Designing a minibinder against a VapC family toxin

The surface covered by this binder is a mostly helical patch of aromatic and aliphatic side chains, interspersed with polar ones. It belongs to a VapC family toxin from a type II toxin-antitoxin system of Pseudomonadota. Every structure and effect described here comes from computation, not measurement.

Target: MVARSVLDASALLAYLRREAGWEQVLQAFTGTATMTTVNFGEVAGWLVRNGADETAVRALRNGLVFPLTPVDDDLCIRAALLEPLTRSKGLGIGDRLCLALAARSNAAAVTADAAWQEIATGVGVEVQLIR

Starting binder, 83 residues: MTVDEMFDYLYEKLPEKYHDKLDELKEEIREFVEEFDDEDLEELQEFVDELFKDEKYLPIVLGPILFFVMVKSVFKKKRKKEQ

The binder's fourth helix lies along the patch, flanked by contacts from its second and third helices and a loop. All mutations are in the binder, and each trial is built on and compared with the best design so far.

Trial 1, I60→V/V71→F, is computed to be strongly unfavorable. Loop residue I60 originally touches target F29 and V65, while V71 in the fourth helix touches target L16. The mutant cannot be placed reliably on the target, so its contacts offer no explanation.

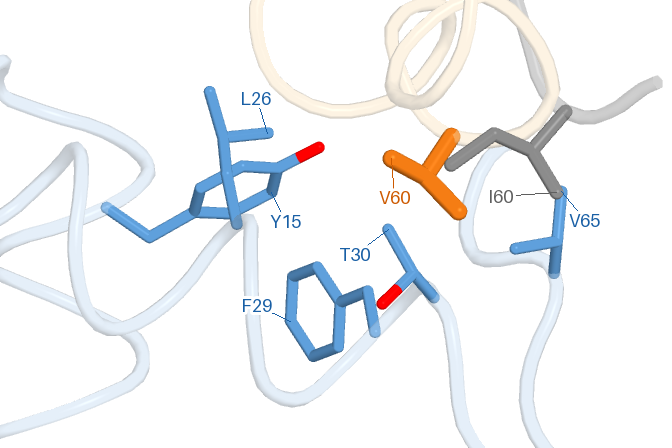
I60→V near target F29 and V65, with the old side chain gray, the new one orange and target residues blue. Each close-up shows one of several predicted models, with close polar atoms joined by dashes; the discussion ignores those that don't recur across predictions.

In trial 2, F67→T/V71→F is computed to be favorable. Threonine, in the fourth helix, keeps target L16, L60 and G63 but gives up Y15 and L64. F71 reaches beyond target L16 to R17, W46 and L47, plausibly burying more nonpolar surface. Both mutations are carried forward. Since F71 is accepted here, the earlier loss may reflect V60, or crowding between F71 and F67.

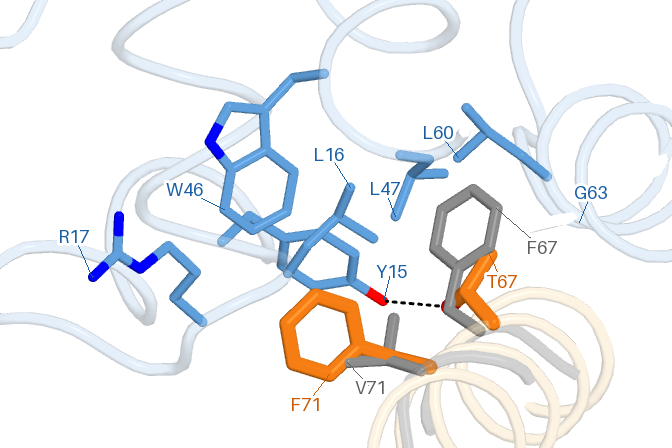
F67→T/V71→F with target Y15, L16, W46 and L47.

Trial 3 makes V33→A/T67→Q, also computed to be favorable. Position 33 in the second helix has no lasting target contact either way. Glutamine lets go of target L16 but hydrogen-bonds to Y15 and the backbone of L60 and G63. Its longer reach to these polar groups is the likely benefit, although binder E28 loses a hydrogen bond to target N62. Both mutations stay in the best design so far.

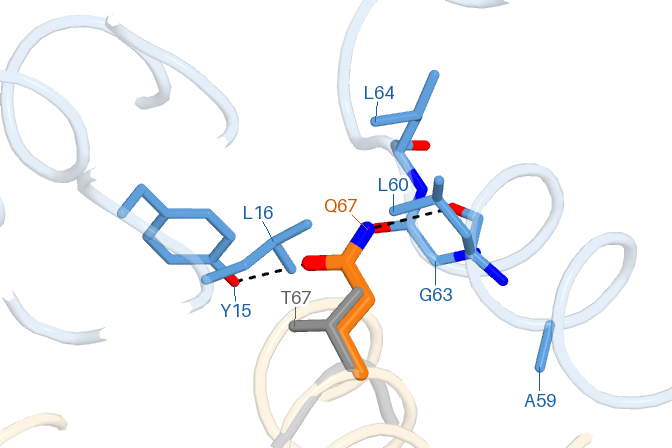
T67→Q with target Y15, L60 and G63.

A strongly unfavorable effect is computed for trial 4, L66→T/F68→E, both in the fourth helix. L66 rests against target A59 and N62, whereas threonine only grazes A59. Glutamate replaces the ring's contact with target R18 by a salt bridge, which apparently cannot make up for the lost packing.

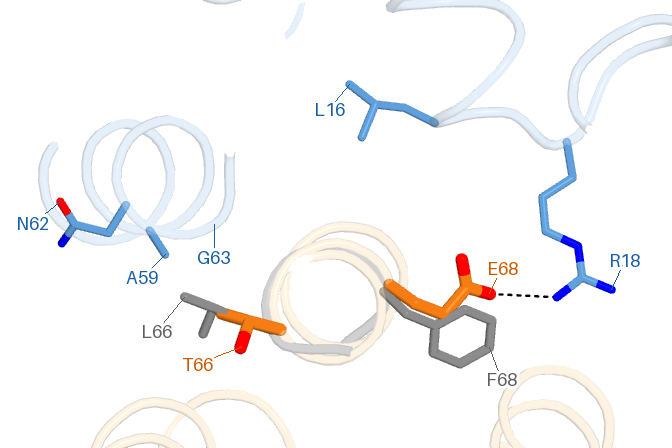
L66→T/F68→E with target R18, A59 and N62.

P64→V/M70→H, trial 5, is computed to be highly unfavorable. In the fourth helix, valine firms up proline's faint contact with target V65. M70 nestles among target L47, A56, A59 and L60, but histidine keeps only A59, hydrogen-bonding to its backbone. Binder F32 in the second helix also leaves target T55, A56 and A59. A polar ring seems poorly suited to this nonpolar site.

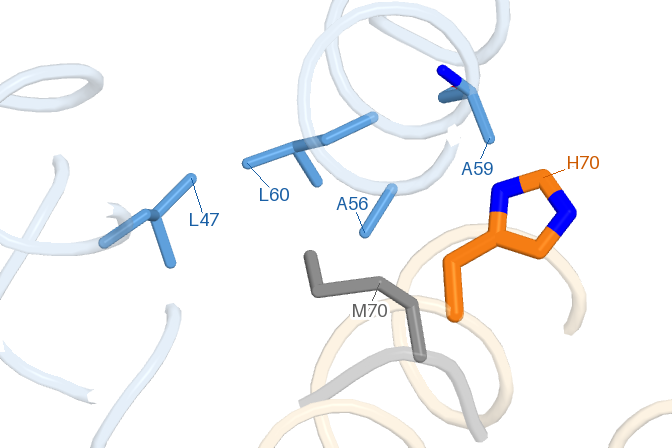
M70→H with target L47, A56, A59 and L60.

Trial 6 tests K56→P/P64→V and is computed to be very unfavorable. Loop position 56 shifts from target Q27 to T30, and V64 meets target Y15 and F29. In the third helix, however, binder F47 loses target R18 and binder L51 loses target L26. Proline restricts the backbone, so adding one and removing another may reposition this region.

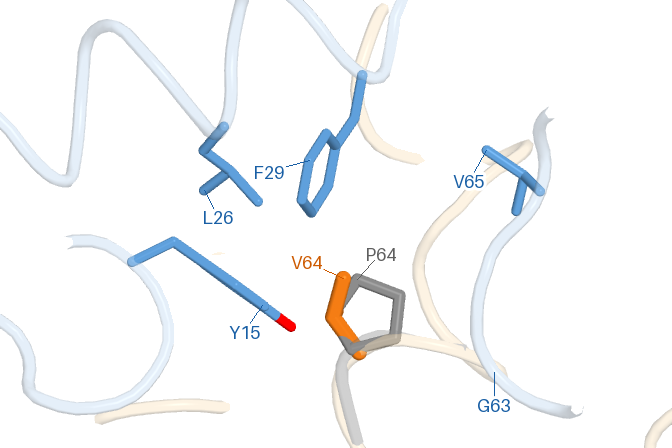
P64→V with target Y15, F29 and V65.

For trial 7, L66→N/F68→R, the computed effect is strongly unfavorable. No dependable arrangement of the complex emerges. Both mutations remove hydrophobic side chains, and arginine would put a positive charge near target R18, but these remain possible causes only.

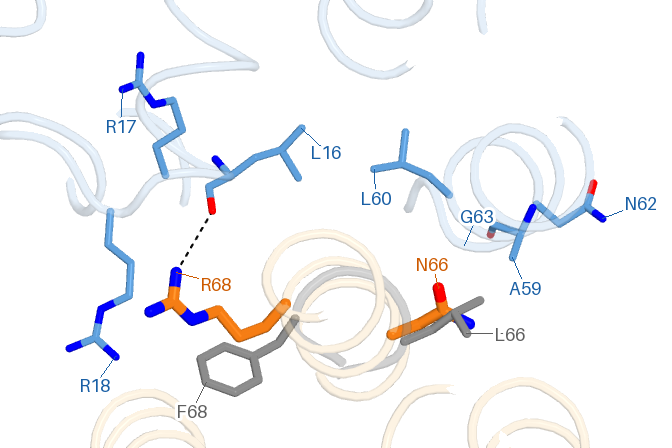
L66→N/F68→R with target R18, A59 and N62.

Trial 8, E28→S/F47→L, is computed to be markedly unfavorable. Serine loses the glancing contacts of E28, in the second helix, with target T55, A59 and N62. Leucine keeps target W22 but no longer reaches R18, and binder F32 again disengages. Shortening these side chains may loosen both flanks of the interface.

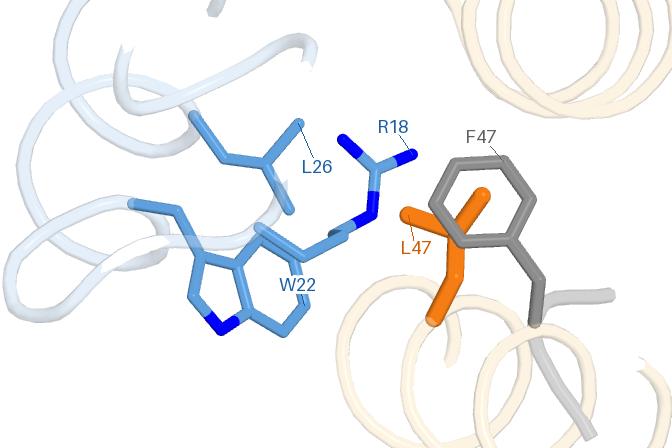
F47→L with target R18, W22 and L26.

With G63→L/M70→F, trial 9 is computed to be strongly unfavorable. The model finds no trustworthy placement. Binder G63, in the fourth helix, originally just brushes the target's own G63, so leucine may lack room, as may a rigid ring in place of flexible methionine.

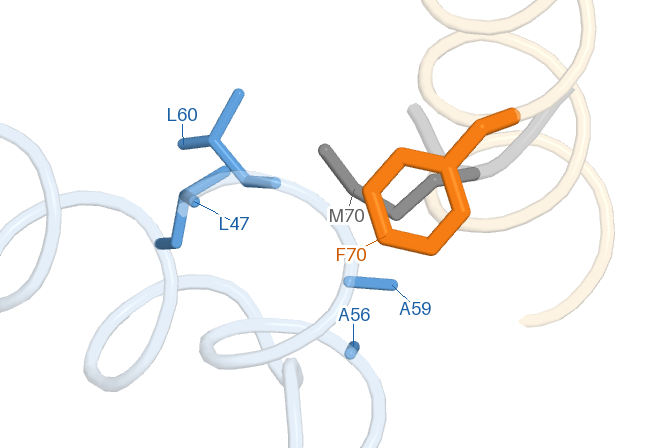
M70→F with target L47, A56, A59 and L60.

Trial 10 introduces F47→W/P64→K, computed to be very unfavorable. Tryptophan retains target R18 and W22 and adds Y15, which lysine also touches. Binder E46 even gains a salt bridge to target R18. Yet binder F32 loses its contacts, suggesting that added bulk on one side tips the binder away from the other.

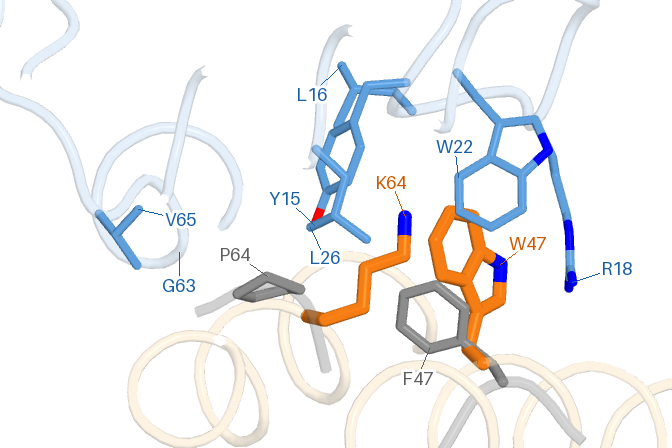
F47→W/P64→K with target Y15, R18 and W22.

The computed result of trial 11, E28→F/I60→E, is highly unfavorable. The binder's position becomes too uncertain to read new contacts. Glutamate would bring a charge to nonpolar target F29 and V65, a plausible penalty, though F28 could contribute.

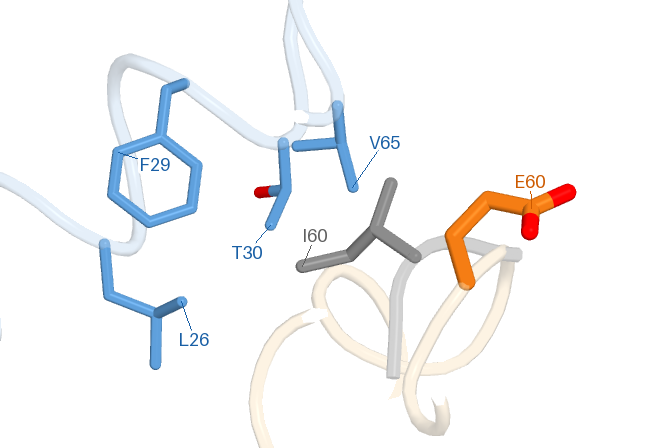
I60→E with target F29 and V65.

In trial 12, R30→Y/Q67→T is computed to be unfavorable. Position 30 in the second helix makes no steady target contact before or after. Threonine still touches target L60 and G63 but lacks glutamine's hydrogen bonds. Together with trial 3, this points toward glutamine, although neither trial changes it alone.

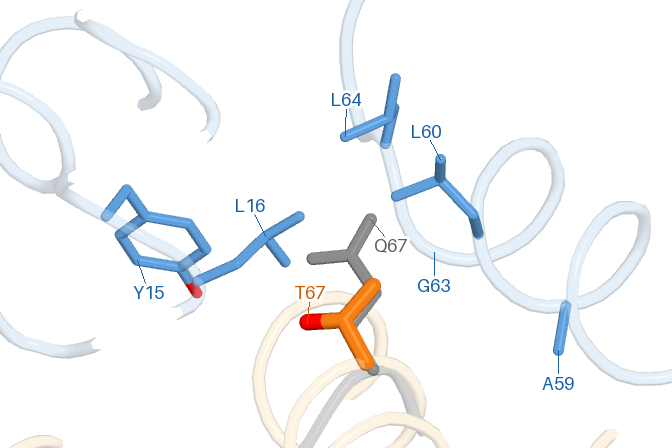
Q67→T with target Y15, L60 and G63.

Trial 13, I60→V/P64→W, is computed to be strongly unfavorable. Valine keeps target V65 but loses F29, while tryptophan spreads over target Y15, L26 and F29. Binder Q67 loses its hydrogen bond to the backbone of target L60. The large ring may disturb its neighbors' fit more than it adds.

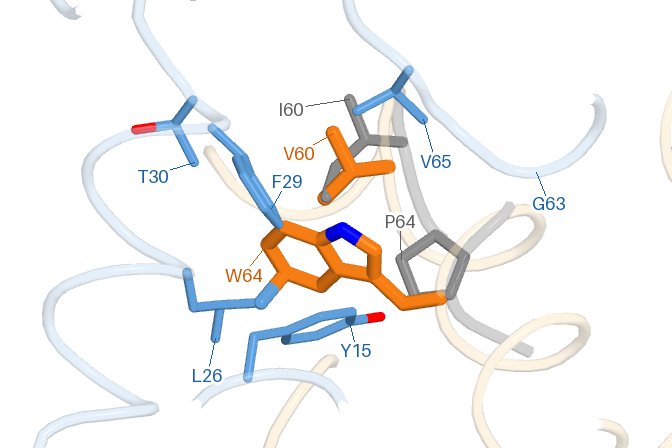
I60→V/P64→W with target Y15, L26, F29 and V65.

K56→Q/F71→I, trial 14, is computed to be roughly neutral and is not carried forward. Where lysine rests against target Q27, glutamine hydrogen-bonds to Q27 and T30. Isoleucine keeps only target L16 from the ring's contacts. A gain may offset a loss, or the ring may matter less than its contacts suggest.

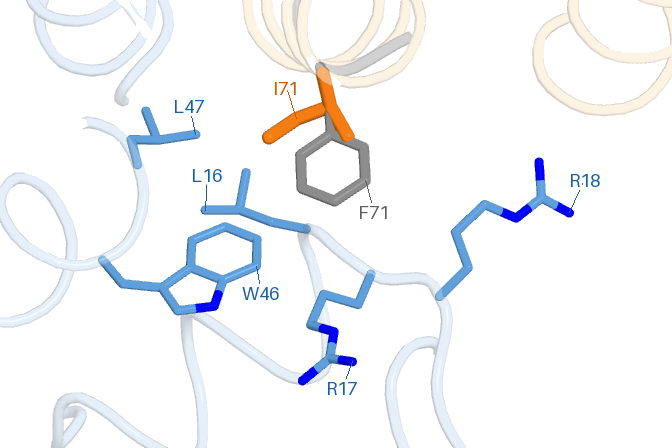
F71→I with target L16, R17, W46 and L47.

An unfavorable effect is computed for trial 15, F32→W/L51→V. Tryptophan covers the same target T55, A56 and A59 as phenylalanine, but valine hardly reaches target L26. Binder M70 also loses target L47. The bigger ring finds no new partner, and the shorter side chain probably leaves a gap.

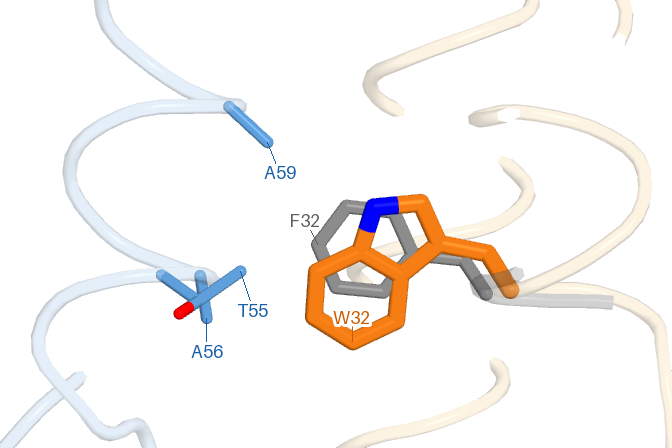
F32→W with target T55, A56 and A59.

Trial 16 combines Y57→E/F71→H and is computed to be very unfavorable. Loop residue Y57 lies across target L26, Q27 and T30, and glutamate holds none of them. Histidine retains target L16 and W46 but loses R17 and L47. Since isoleucine is tolerated at 71 with a smaller footprint, the cause may be histidine's polarity or the loss of Y57.

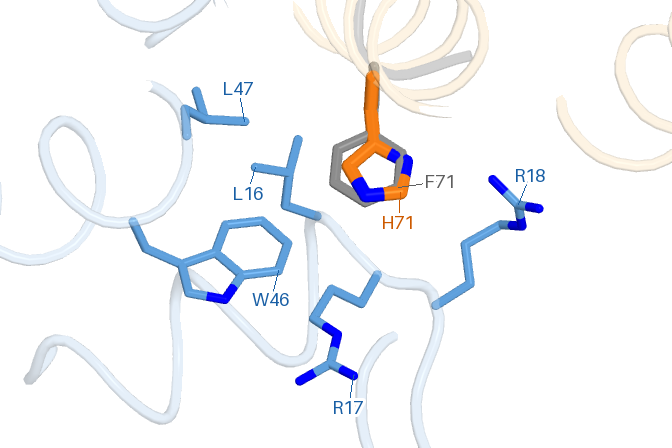
F71→H with target L16, R17, W46 and L47.

In trial 17, L66→I/M70→I is computed to be strongly unfavorable. I66 leaves target A59 and N62 and merely skims G63. I70 keeps target A56, A59 and L60 but misses L47. Both positions remain hydrophobic, so shape probably matters: isoleucine branches close to the backbone and has less reach than methionine.

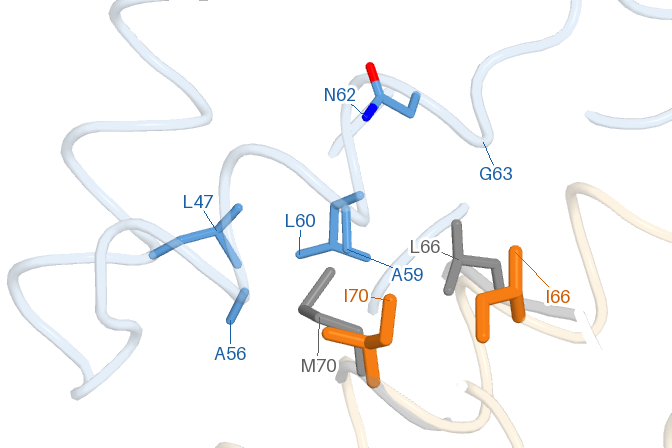
L66→I/M70→I with target L47, A59, L60 and N62.

Trial 18, F32→T/P64→Q, is computed to be highly unfavorable. Threonine abandons target T55, A56 and A59. Q64 hydrogen-bonds to target Y15 and the backbone of G63, but binder Q67 loses its own bond to Y15, and binder L66 leaves target A59 and N62. The new glutamine may simply compete with Q67 while packing is lost.

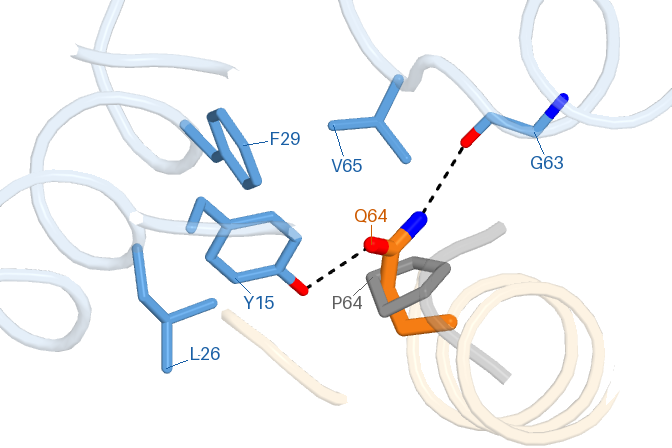
P64→Q with target Y15 and G63.

For trial 19, E28→R/Y57→F, essentially no change is computed, and neither mutation is kept. Arginine settles against target T55, which glutamate only brushes. Phenylalanine preserves the contacts with target L26, Q27 and T30, suggesting that the ring matters more than the hydroxyl.

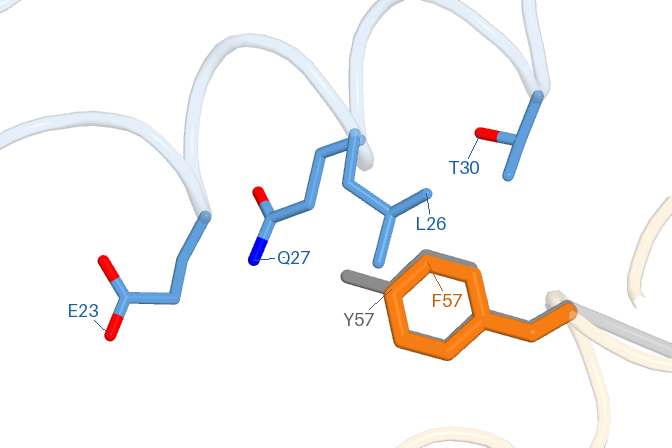
Y57→F with target L26, Q27 and T30.

The best design overall comes from trial 3. It differs from the start by V33→A/F67→Q/V71→F, is computed to be far more favorable, and has a confidently predicted interface.

Final binder: MTVDEMFDYLYEKLPEKYHDKLDELKEEIREFAEEFDDEDLEELQEFVDELFKDEKYLPIVLGPILQFVMFKSVFKKKRKKEQ

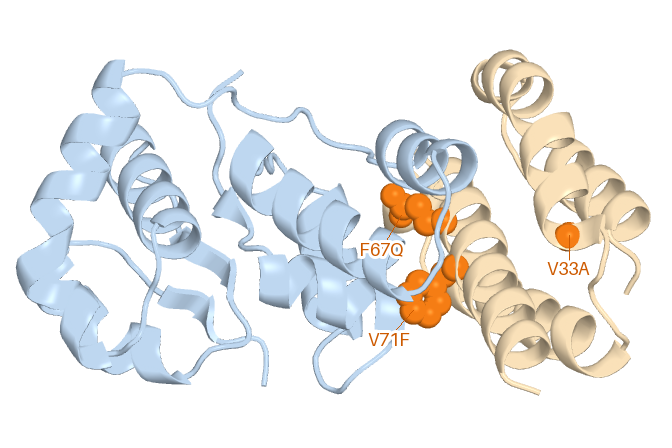
The final complex, with the target pale blue, the binder pale orange and side chains that differ from the start as orange spheres.

The predictions favor a close-fitting hydrophobic fourth helix with a well-placed polar residue, though paired mutations make each assignment tentative. Binder Q67 supplies hydrogen bonds to target Y15 and the backbone of L60 and G63. Around it, the preferred binder residues are leucine at 66 against target A59 and N62, phenylalanine at 68 against target R18, and flexible methionine at 70 reaching target L47. Position 71 suits a sizable nonpolar side chain beside target L16, phenylalanine or possibly isoleucine. Binder V74, F75 and K78 extend the interface over target A52, W46 and N50 but are untested.

On the flanks, the predictions favor phenylalanine at binder positions 32 and 47, leucine at 51 against target L26, an aromatic ring at 57, and isoleucine at 60 against target F29 and V65. They argue against putting polar or charged groups in these hydrophobic positions, shortening the side chains that fill them, enlarging binder G63 or replacing P64. A new hydrogen bond or salt bridge is not expected to help when it costs the surrounding packing.